Designing a minibinder against a YhcH/YjgK/YiaL family protein

The target is a YhcH/YjgK/YiaL family protein from the Terrabacteria group of bacteria. Its site is a surface of strands and neighboring loops, rich in lysine and glutamate, with exposed backbone and a few nonpolar side chains. All structures here are computed, and all effects on binding are inferred from those models rather than measured.

Target sequence: MIINKLSNAEQYYGISQRIEAGLKYLKNTDLEKLEIGKYEIDGKNIIAVVSEYETKDIEKGKWEAHKKHIDIQFVVSGKEKIGYAYINEMKESSEYDEEKDVVFLKGEGDMLLVNEGTFAIFAPEDVHMPTINAGNRNHVKKVVVKILV

Starting binder sequence: HQREELRELLRELRRMAQRLFSDLGSQDFSDYEEFLDVFSRFQREIDQADEEQLRDVRRRMERLRDQLREMIREAEQ

Predicted structure:
């Protein structure tokens, strides 16, 4: 798992060409003007999911993981907490959904504050619980770059 | 003007899905993502379609609006 400001994204370009492409998309796109939806950056290999929502109480959060994708989660505006745990410390609580590339888990983890201008990178072994209140309920615009492994 | 009407309808559909996820708590994020994918497909169709194709797009968007209205109604109970 990686967490940093988008202004420091160049430090991570060397990890892979697809992570570099995803981070450059975030830097070079006017994300505030982008409508909510899904956008192909490189076919199905790299897609951007643009969403807006109100954050929620941790009791309503769901721990999730993706077996086929790396997530770059970037907060365009607002702030949220995203839970983190290592997959071996968690128990799967659903069957893996092949179509959505998602499995839900139960367990305990750590909560990370993700402010506006901050990205987090979650690999398949990184269990995460997004969209959680950072203090009060907050309106968030978020871009998730999903990178096929 | 038909194209602009459909763009306004698409904005309405986006607000309805956002309400289901945010305010009513009836959807997890993966379900919300499915609507986001549908919205992107509609946006491309609206931008590229001829008049005959836009009538088909309108019918499909109106069916989704009906579905979202019902889901909102159920979640408000």

The binder has 77 residues in three helices and meets the target with the first two and their connecting loop. Each variant is compared with the reference, the best design so far, which is initially the starting binder.

The first variant is S22E+D23N, in helix 1. Binder S22 hydrogen-bonds to the backbone of target E54, and binder D23 forms a salt bridge with target R137. Predicted binding is greatly reduced, and no reliable complex emerges. The edits may both put an acid beside target E54 and remove the charge pairing with R137.

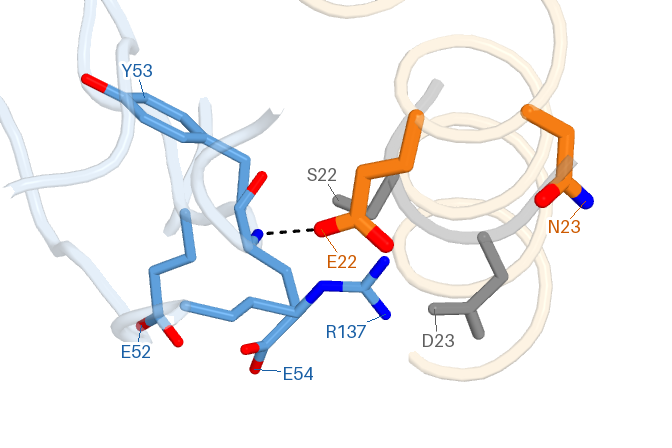
S22E+D23N near target E54 and R137, with old side chains gray, new ones orange and target residues blue. Dashes in these pictures mark polar contacts in a single prediction; the description keeps to bonds found in a majority of the models.

S22H+S40E replaces two binder serines that hydrogen-bond to target backbone, at E54 and K38 respectively. The calculation strongly disfavors the pair and cannot place the binder with confidence. Small hydroxyl side chains may approach the backbone more easily than either replacement.

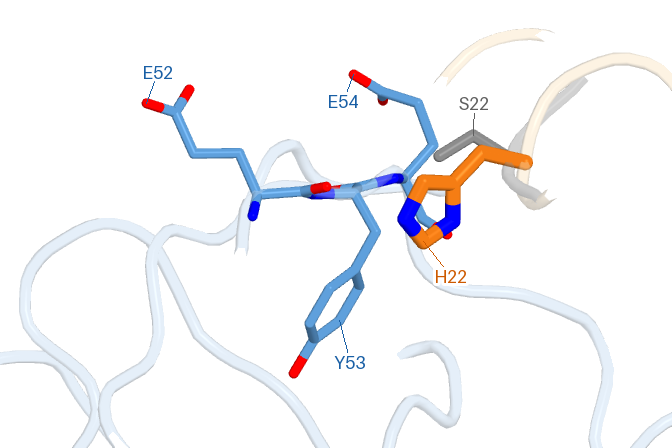
S22H, laid onto the earlier design's pose, near target E52, Y53 and E54.

In helix 2, F29I+D31A alters a ring lying against target S51 and Y53 and an aspartate paired with target K100. This variant scores far below the reference, with its position uncertain. Lost aromatic surface, lost charge or both could be responsible.

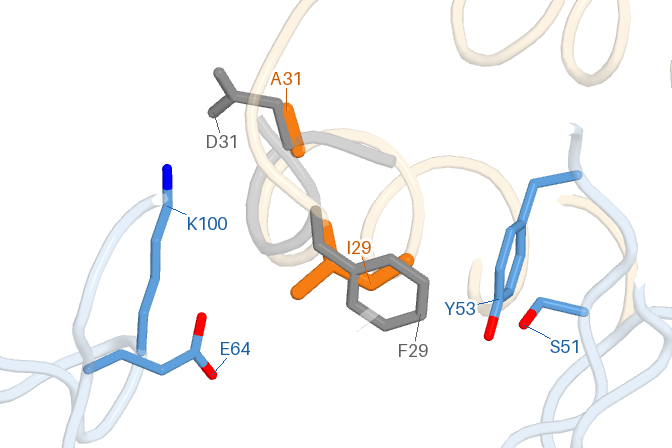
F29I+D31A near target S51, Y53 and K100.

R14H+F29I combines the same ring replacement with an edit to binder R14, which forms a salt bridge with target E35 and a hydrogen bond to the backbone of target I36. Predicted binding is reduced. H14 still touches target I36 but makes neither polar interaction, while I29 only grazes target E64, P130 and T131. New contacts elsewhere, including a salt bridge from binder E33 to target K146, apparently do not compensate for the shorter side chains.

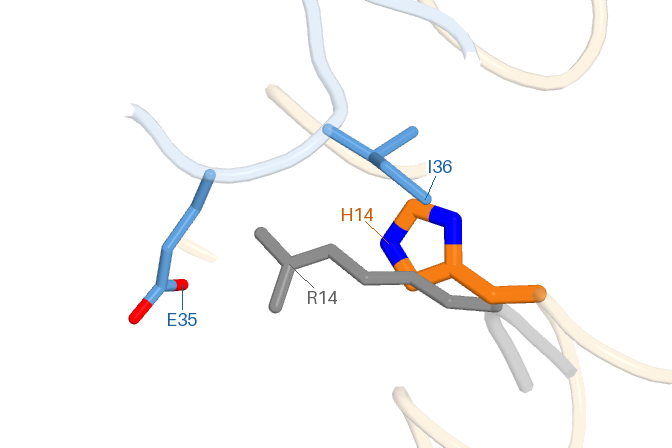
R14H near target E35 and I36.

D31N+S40T+E62R changes an aspartate paired with target K100, the serine bonded to target K38, and a helix 3 glutamate with no steady target contact. Predicted binding is improved, and this variant becomes the reference. T40 keeps the backbone hydrogen bond and also touches target Y39, plausibly through its added methyl group. N31 only brushes target K100, R62 stays off the interface, and binder F29 shifts from target Y53 toward V49. Threonine offers the clearest explanation, although its effect is not isolated.

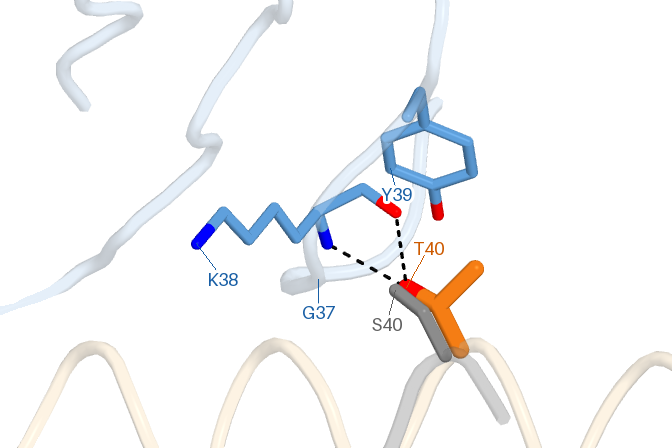
S40T near target G37, K38 and Y39.

In Q18M+D37E, the outgoing glutamine rests against target E52 and the outgoing aspartate against target K38. The result scores above the reference and replaces it. M18 keeps the contact with target E52, while E37 adds a salt bridge to target K38. Glutamate's extra reach probably permits that pairing, and methionine may suit the aliphatic part of the target glutamate.

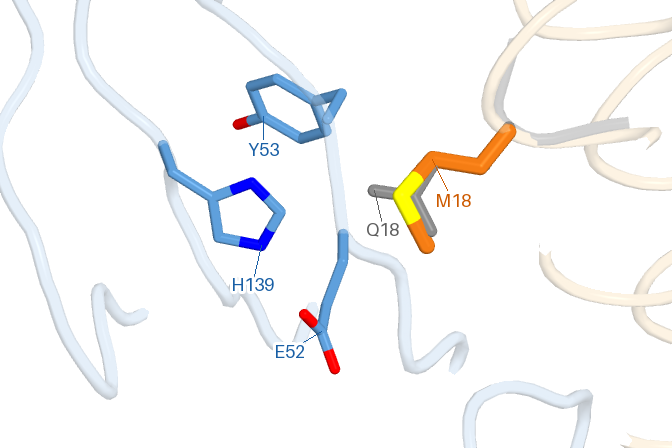
Q18M near target E52, Y53 and H139.

F21K+Y32F+E33P involves a ring against target Y53, a tyrosine hydrogen-bonded to the backbone of target E52, and a glutamate that pairs with target K38 and touches V49. The combination is predicted to be very harmful and yields no dependable pose. It removes a ring, a hydroxyl and an acid at once, and proline may also distort helix 2.

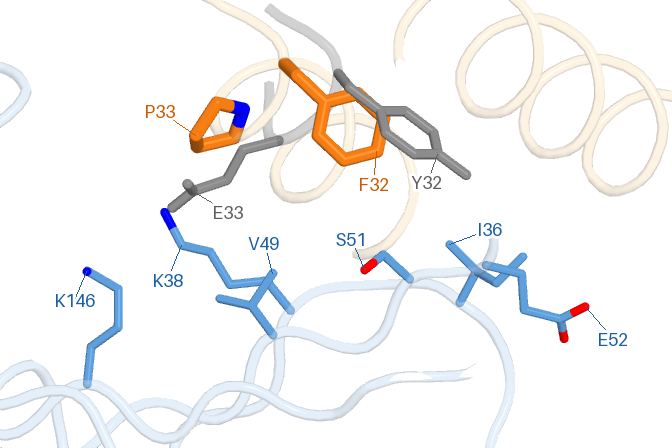
E33P and Y32F near target K38, V49, S51 and E52.

S22A+E33M+T40E changes the binder's hydroxyl contacts with the backbone of target E54 and K38, along with the glutamate paired with that lysine. Predicted binding falls sharply, leaving the docking unresolved. Alanine lacks the hydroxyl, methionine lacks the charge, and glutamate may be too long at position 40.

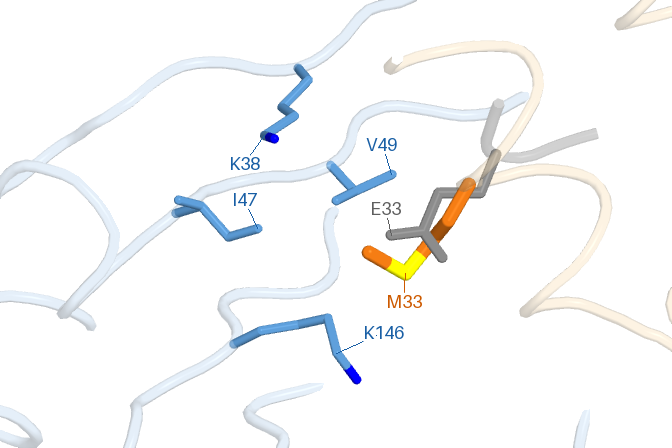
E33M near target K38, V49 and K146.

D23E+S30L+E37A alters the salt-bridge partners of target R137 and K38, plus a serine that hydrogen-bonds to target K100 in the reference model. The variant is strongly disfavored, and no convincing complex forms. A37 cannot keep its salt bridge and L30 has no hydroxyl, while the longer acid at position 23 may fit differently.

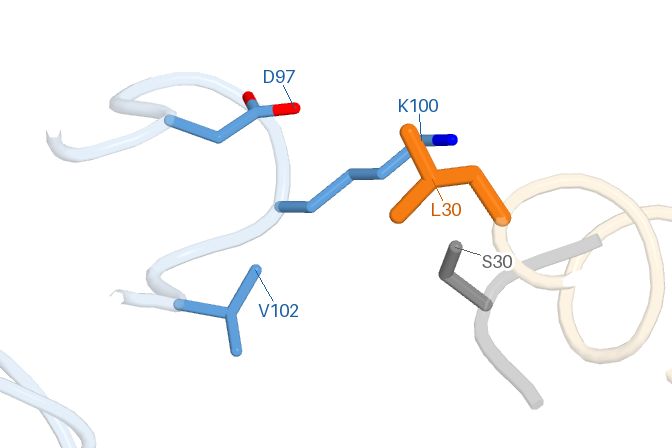
S30L, laid onto the earlier design's pose, near target D97, K100 and V102.

N31E+D66R replaces an asparagine, here modelled with a hydrogen bond to target K100, and a helix 3 aspartate with no steady target contact. The calculation favors this pair, which is carried forward as the reference. Neither new residue touches the target consistently, although binder Y32 gains contact with target S51. The contacts do not readily explain the gain; glutamate's greater helix propensity is one possibility.

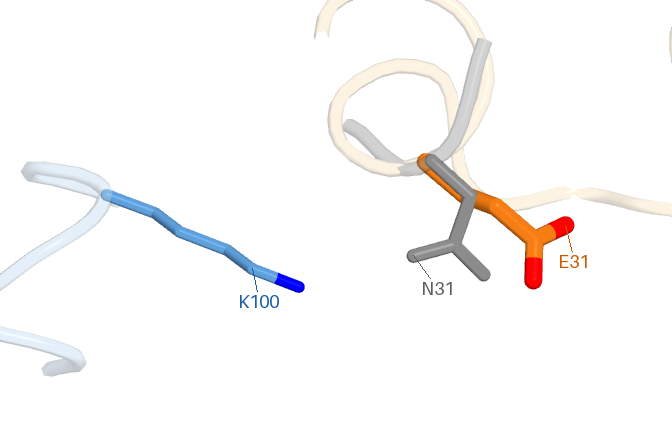
N31E near target K100.

G25N+S30A changes a loop glycine with no steady target contact and the serine resting against target K100. It scores far below the reference. N25 grazes target K56 and K60, A30 still meets K100, and binder E33 loses its close fit against target K38. These small shifts seem insufficient to explain so large a drop.

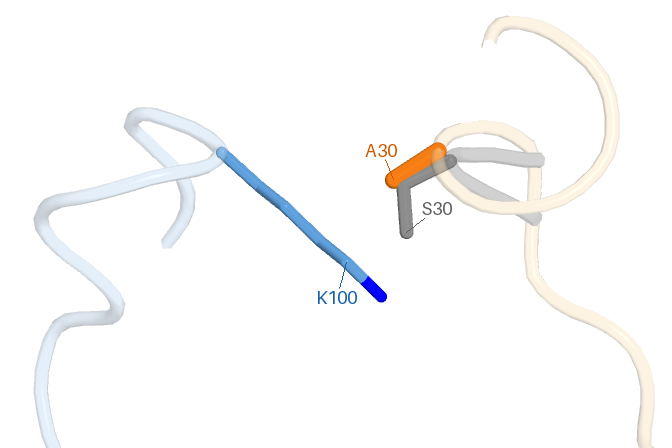
S30A near target K100.

R14E+F21E+D28T replaces the arginine paired with target E35, the ring now against target Y53, K56 and T131, and a loop aspartate that has no steady contact in this reference. Predicted binding is greatly reduced, with no trustworthy placement. An acid at position 14 would be expected to repel target E35, and one at position 21 gives up a broad nonpolar surface.

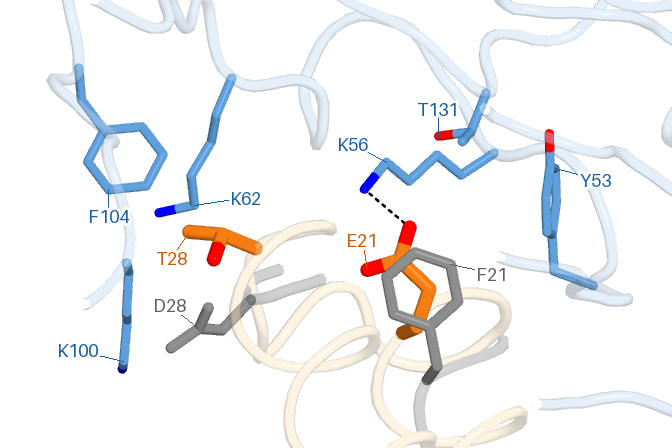
F21E and D28T near target Y53, K56, K62 and T131.

G25N+D28T edits two loop residues, neither in regular contact with the target. The calculation strongly disfavors it. N25 hydrogen-bonds to target K56 and touches K60, T28 reaches target F104, and binder M18 gains target Y53, while binder Y32 loses target S51. Added contacts need not improve a model, perhaps because the loop must strain to make them.

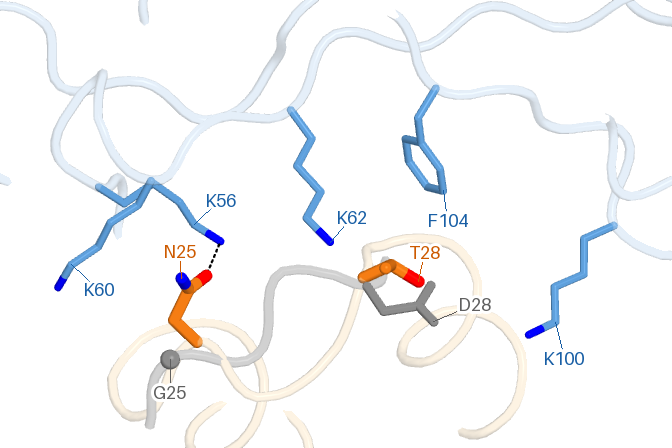
D28T and G25N near target K56, K60 and F104.

D28T+F29T+S30A spans the same loop aspartate, the ring against target V49 and S51, and the serine beside target K100. These edits are predicted to be very harmful. T28 touches target K62 and A30 keeps K100, but T29 only skims target E64. Binder E33 also loses its salt bridge to target K38, and binder T40 loses target Y39. The missing ring may have helped seat the whole of helix 2.

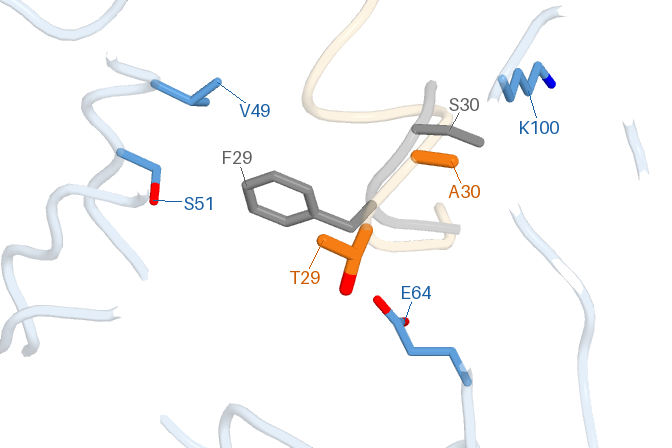
F29T and S30A near target V49, S51, E64 and K100.

G25N+Q43N changes the loop glycine and a helix 2 glutamine, both without steady target contacts. Predicted binding drops steeply. N25 again hydrogen-bonds to target K56 and binder M18 gains target Y53, while N43 stays clear. Binder Y32 and T40 lose target S51 and Y39, respectively. G25N has now fared poorly with three different partners, suggesting that the loop needs glycine's small size or flexibility, though the edit is never tested alone.

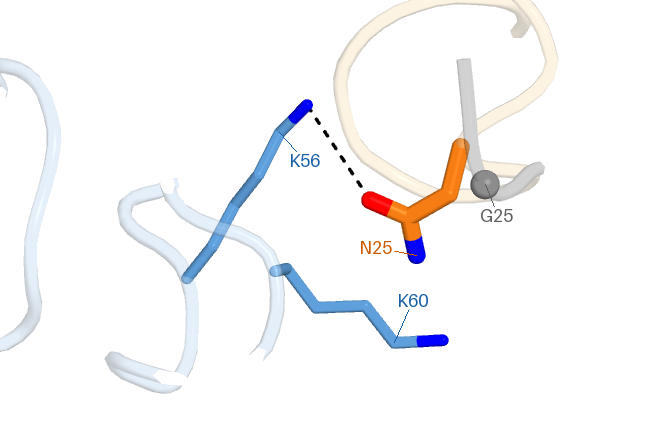
G25N near target K56 and K60.

F29L+Y32F alters the ring against target V49 and S51 and the tyrosine that touches target S51 and bonds to the backbone of E52. The variant scores far below the reference and has no well-defined pose. Although both edits look conservative, leucine lacks the flat aromatic face and phenylalanine lacks the hydrogen-bond donor.

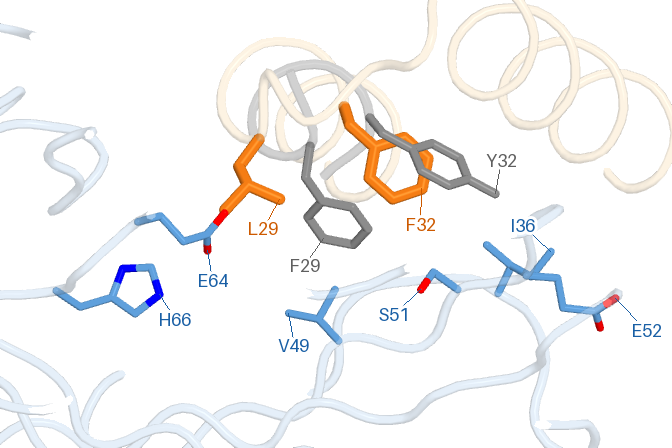
Y32F and F29L near target V49, S51 and E52.

In L36K+T40W, the binder leucine lies against target I36, G37 and S51, and the threonine against target K38 and Y39. The calculation heavily disfavors the pair, and the binder's placement becomes uncertain. Lysine probably brings charge into a snug nonpolar contact, while tryptophan puts bulk where a small hydroxyl met the backbone.

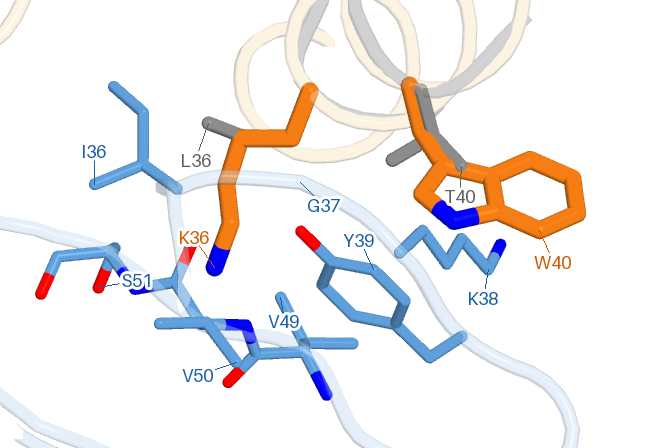
L36K+T40W, laid onto the earlier design's pose, near target I36, G37, K38, Y39 and S51.

M18R+S30L replaces the methionine against target E52 and the serine against target K100. Predicted binding is reduced. R18 touches target I36 and E52 without forming a salt bridge, and L30 reaches target K100 and V102. Despite some gains elsewhere, binder R14 loses its salt bridge to target E35, and binder F21 loses target Y53 and its backbone hydrogen bond to K56. The larger side chains may shift helix 1 away from its established contacts.

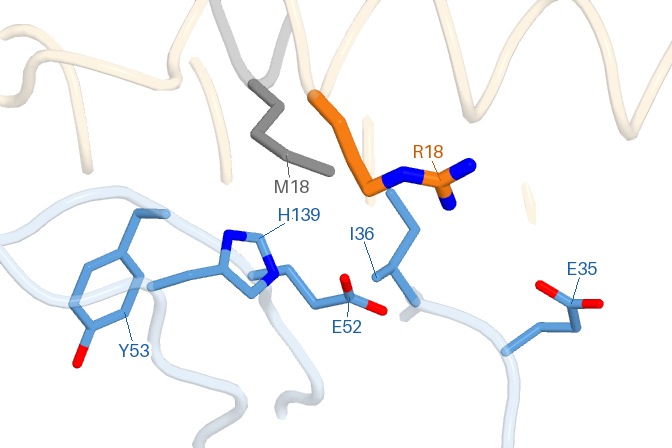
M18R near target E35, I36 and E52.

The best design is the reference reached with N31E+D66R. Relative to the start it carries Q18M+D31E+D37E+S40T+E62R+D66R, its predicted binding is greatly improved, and its interface is modelled with confidence.

Final binder sequence: HQREELRELLRELRRMAMRLFSDLGSQDFSEYEEFLEVFTRFQREIDQADEEQLRDVRRRMRRLRRQLREMIREAEQ

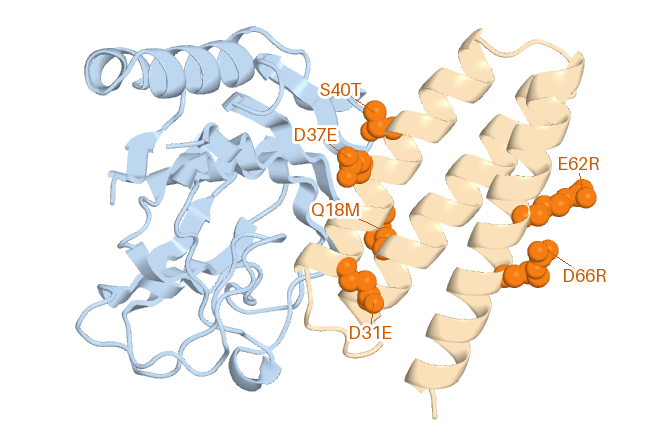
The final complex, with the target pale blue, the binder pale orange and side chains that differ from the start as orange spheres.

The predictions favor a binder that combines nonpolar contacts with hydrogen bonds to the target's exposed backbone. Binder F21 covers target Y53, K56 and T131, binder F29 covers target V49 and S51, and binder L36 fits against target I36 and G37. Methionine suits position 18, beside target E52. Hydroxyls on binder S22, Y32 and T40 meet the backbone of target E54, E52 and K38, respectively, with small side chains preferred at 22 and 40.

Around these, the models favor complementary charges: binder R14 for target E35, binder D23 for target R137, binder E33 and E37 for target K38, and binder E34 for target K100. Binder positions 31, 62 and 66 accept changes and make no steady contact in the final model.

The calculations argue against shrinking the ring at 29, putting charge at 21 or 36, losing the backbone-binding hydroxyls, or replacing G25 with asparagine. Because every variant combines edits, these preferences are inferred from patterns across variants, and none is established for a single position.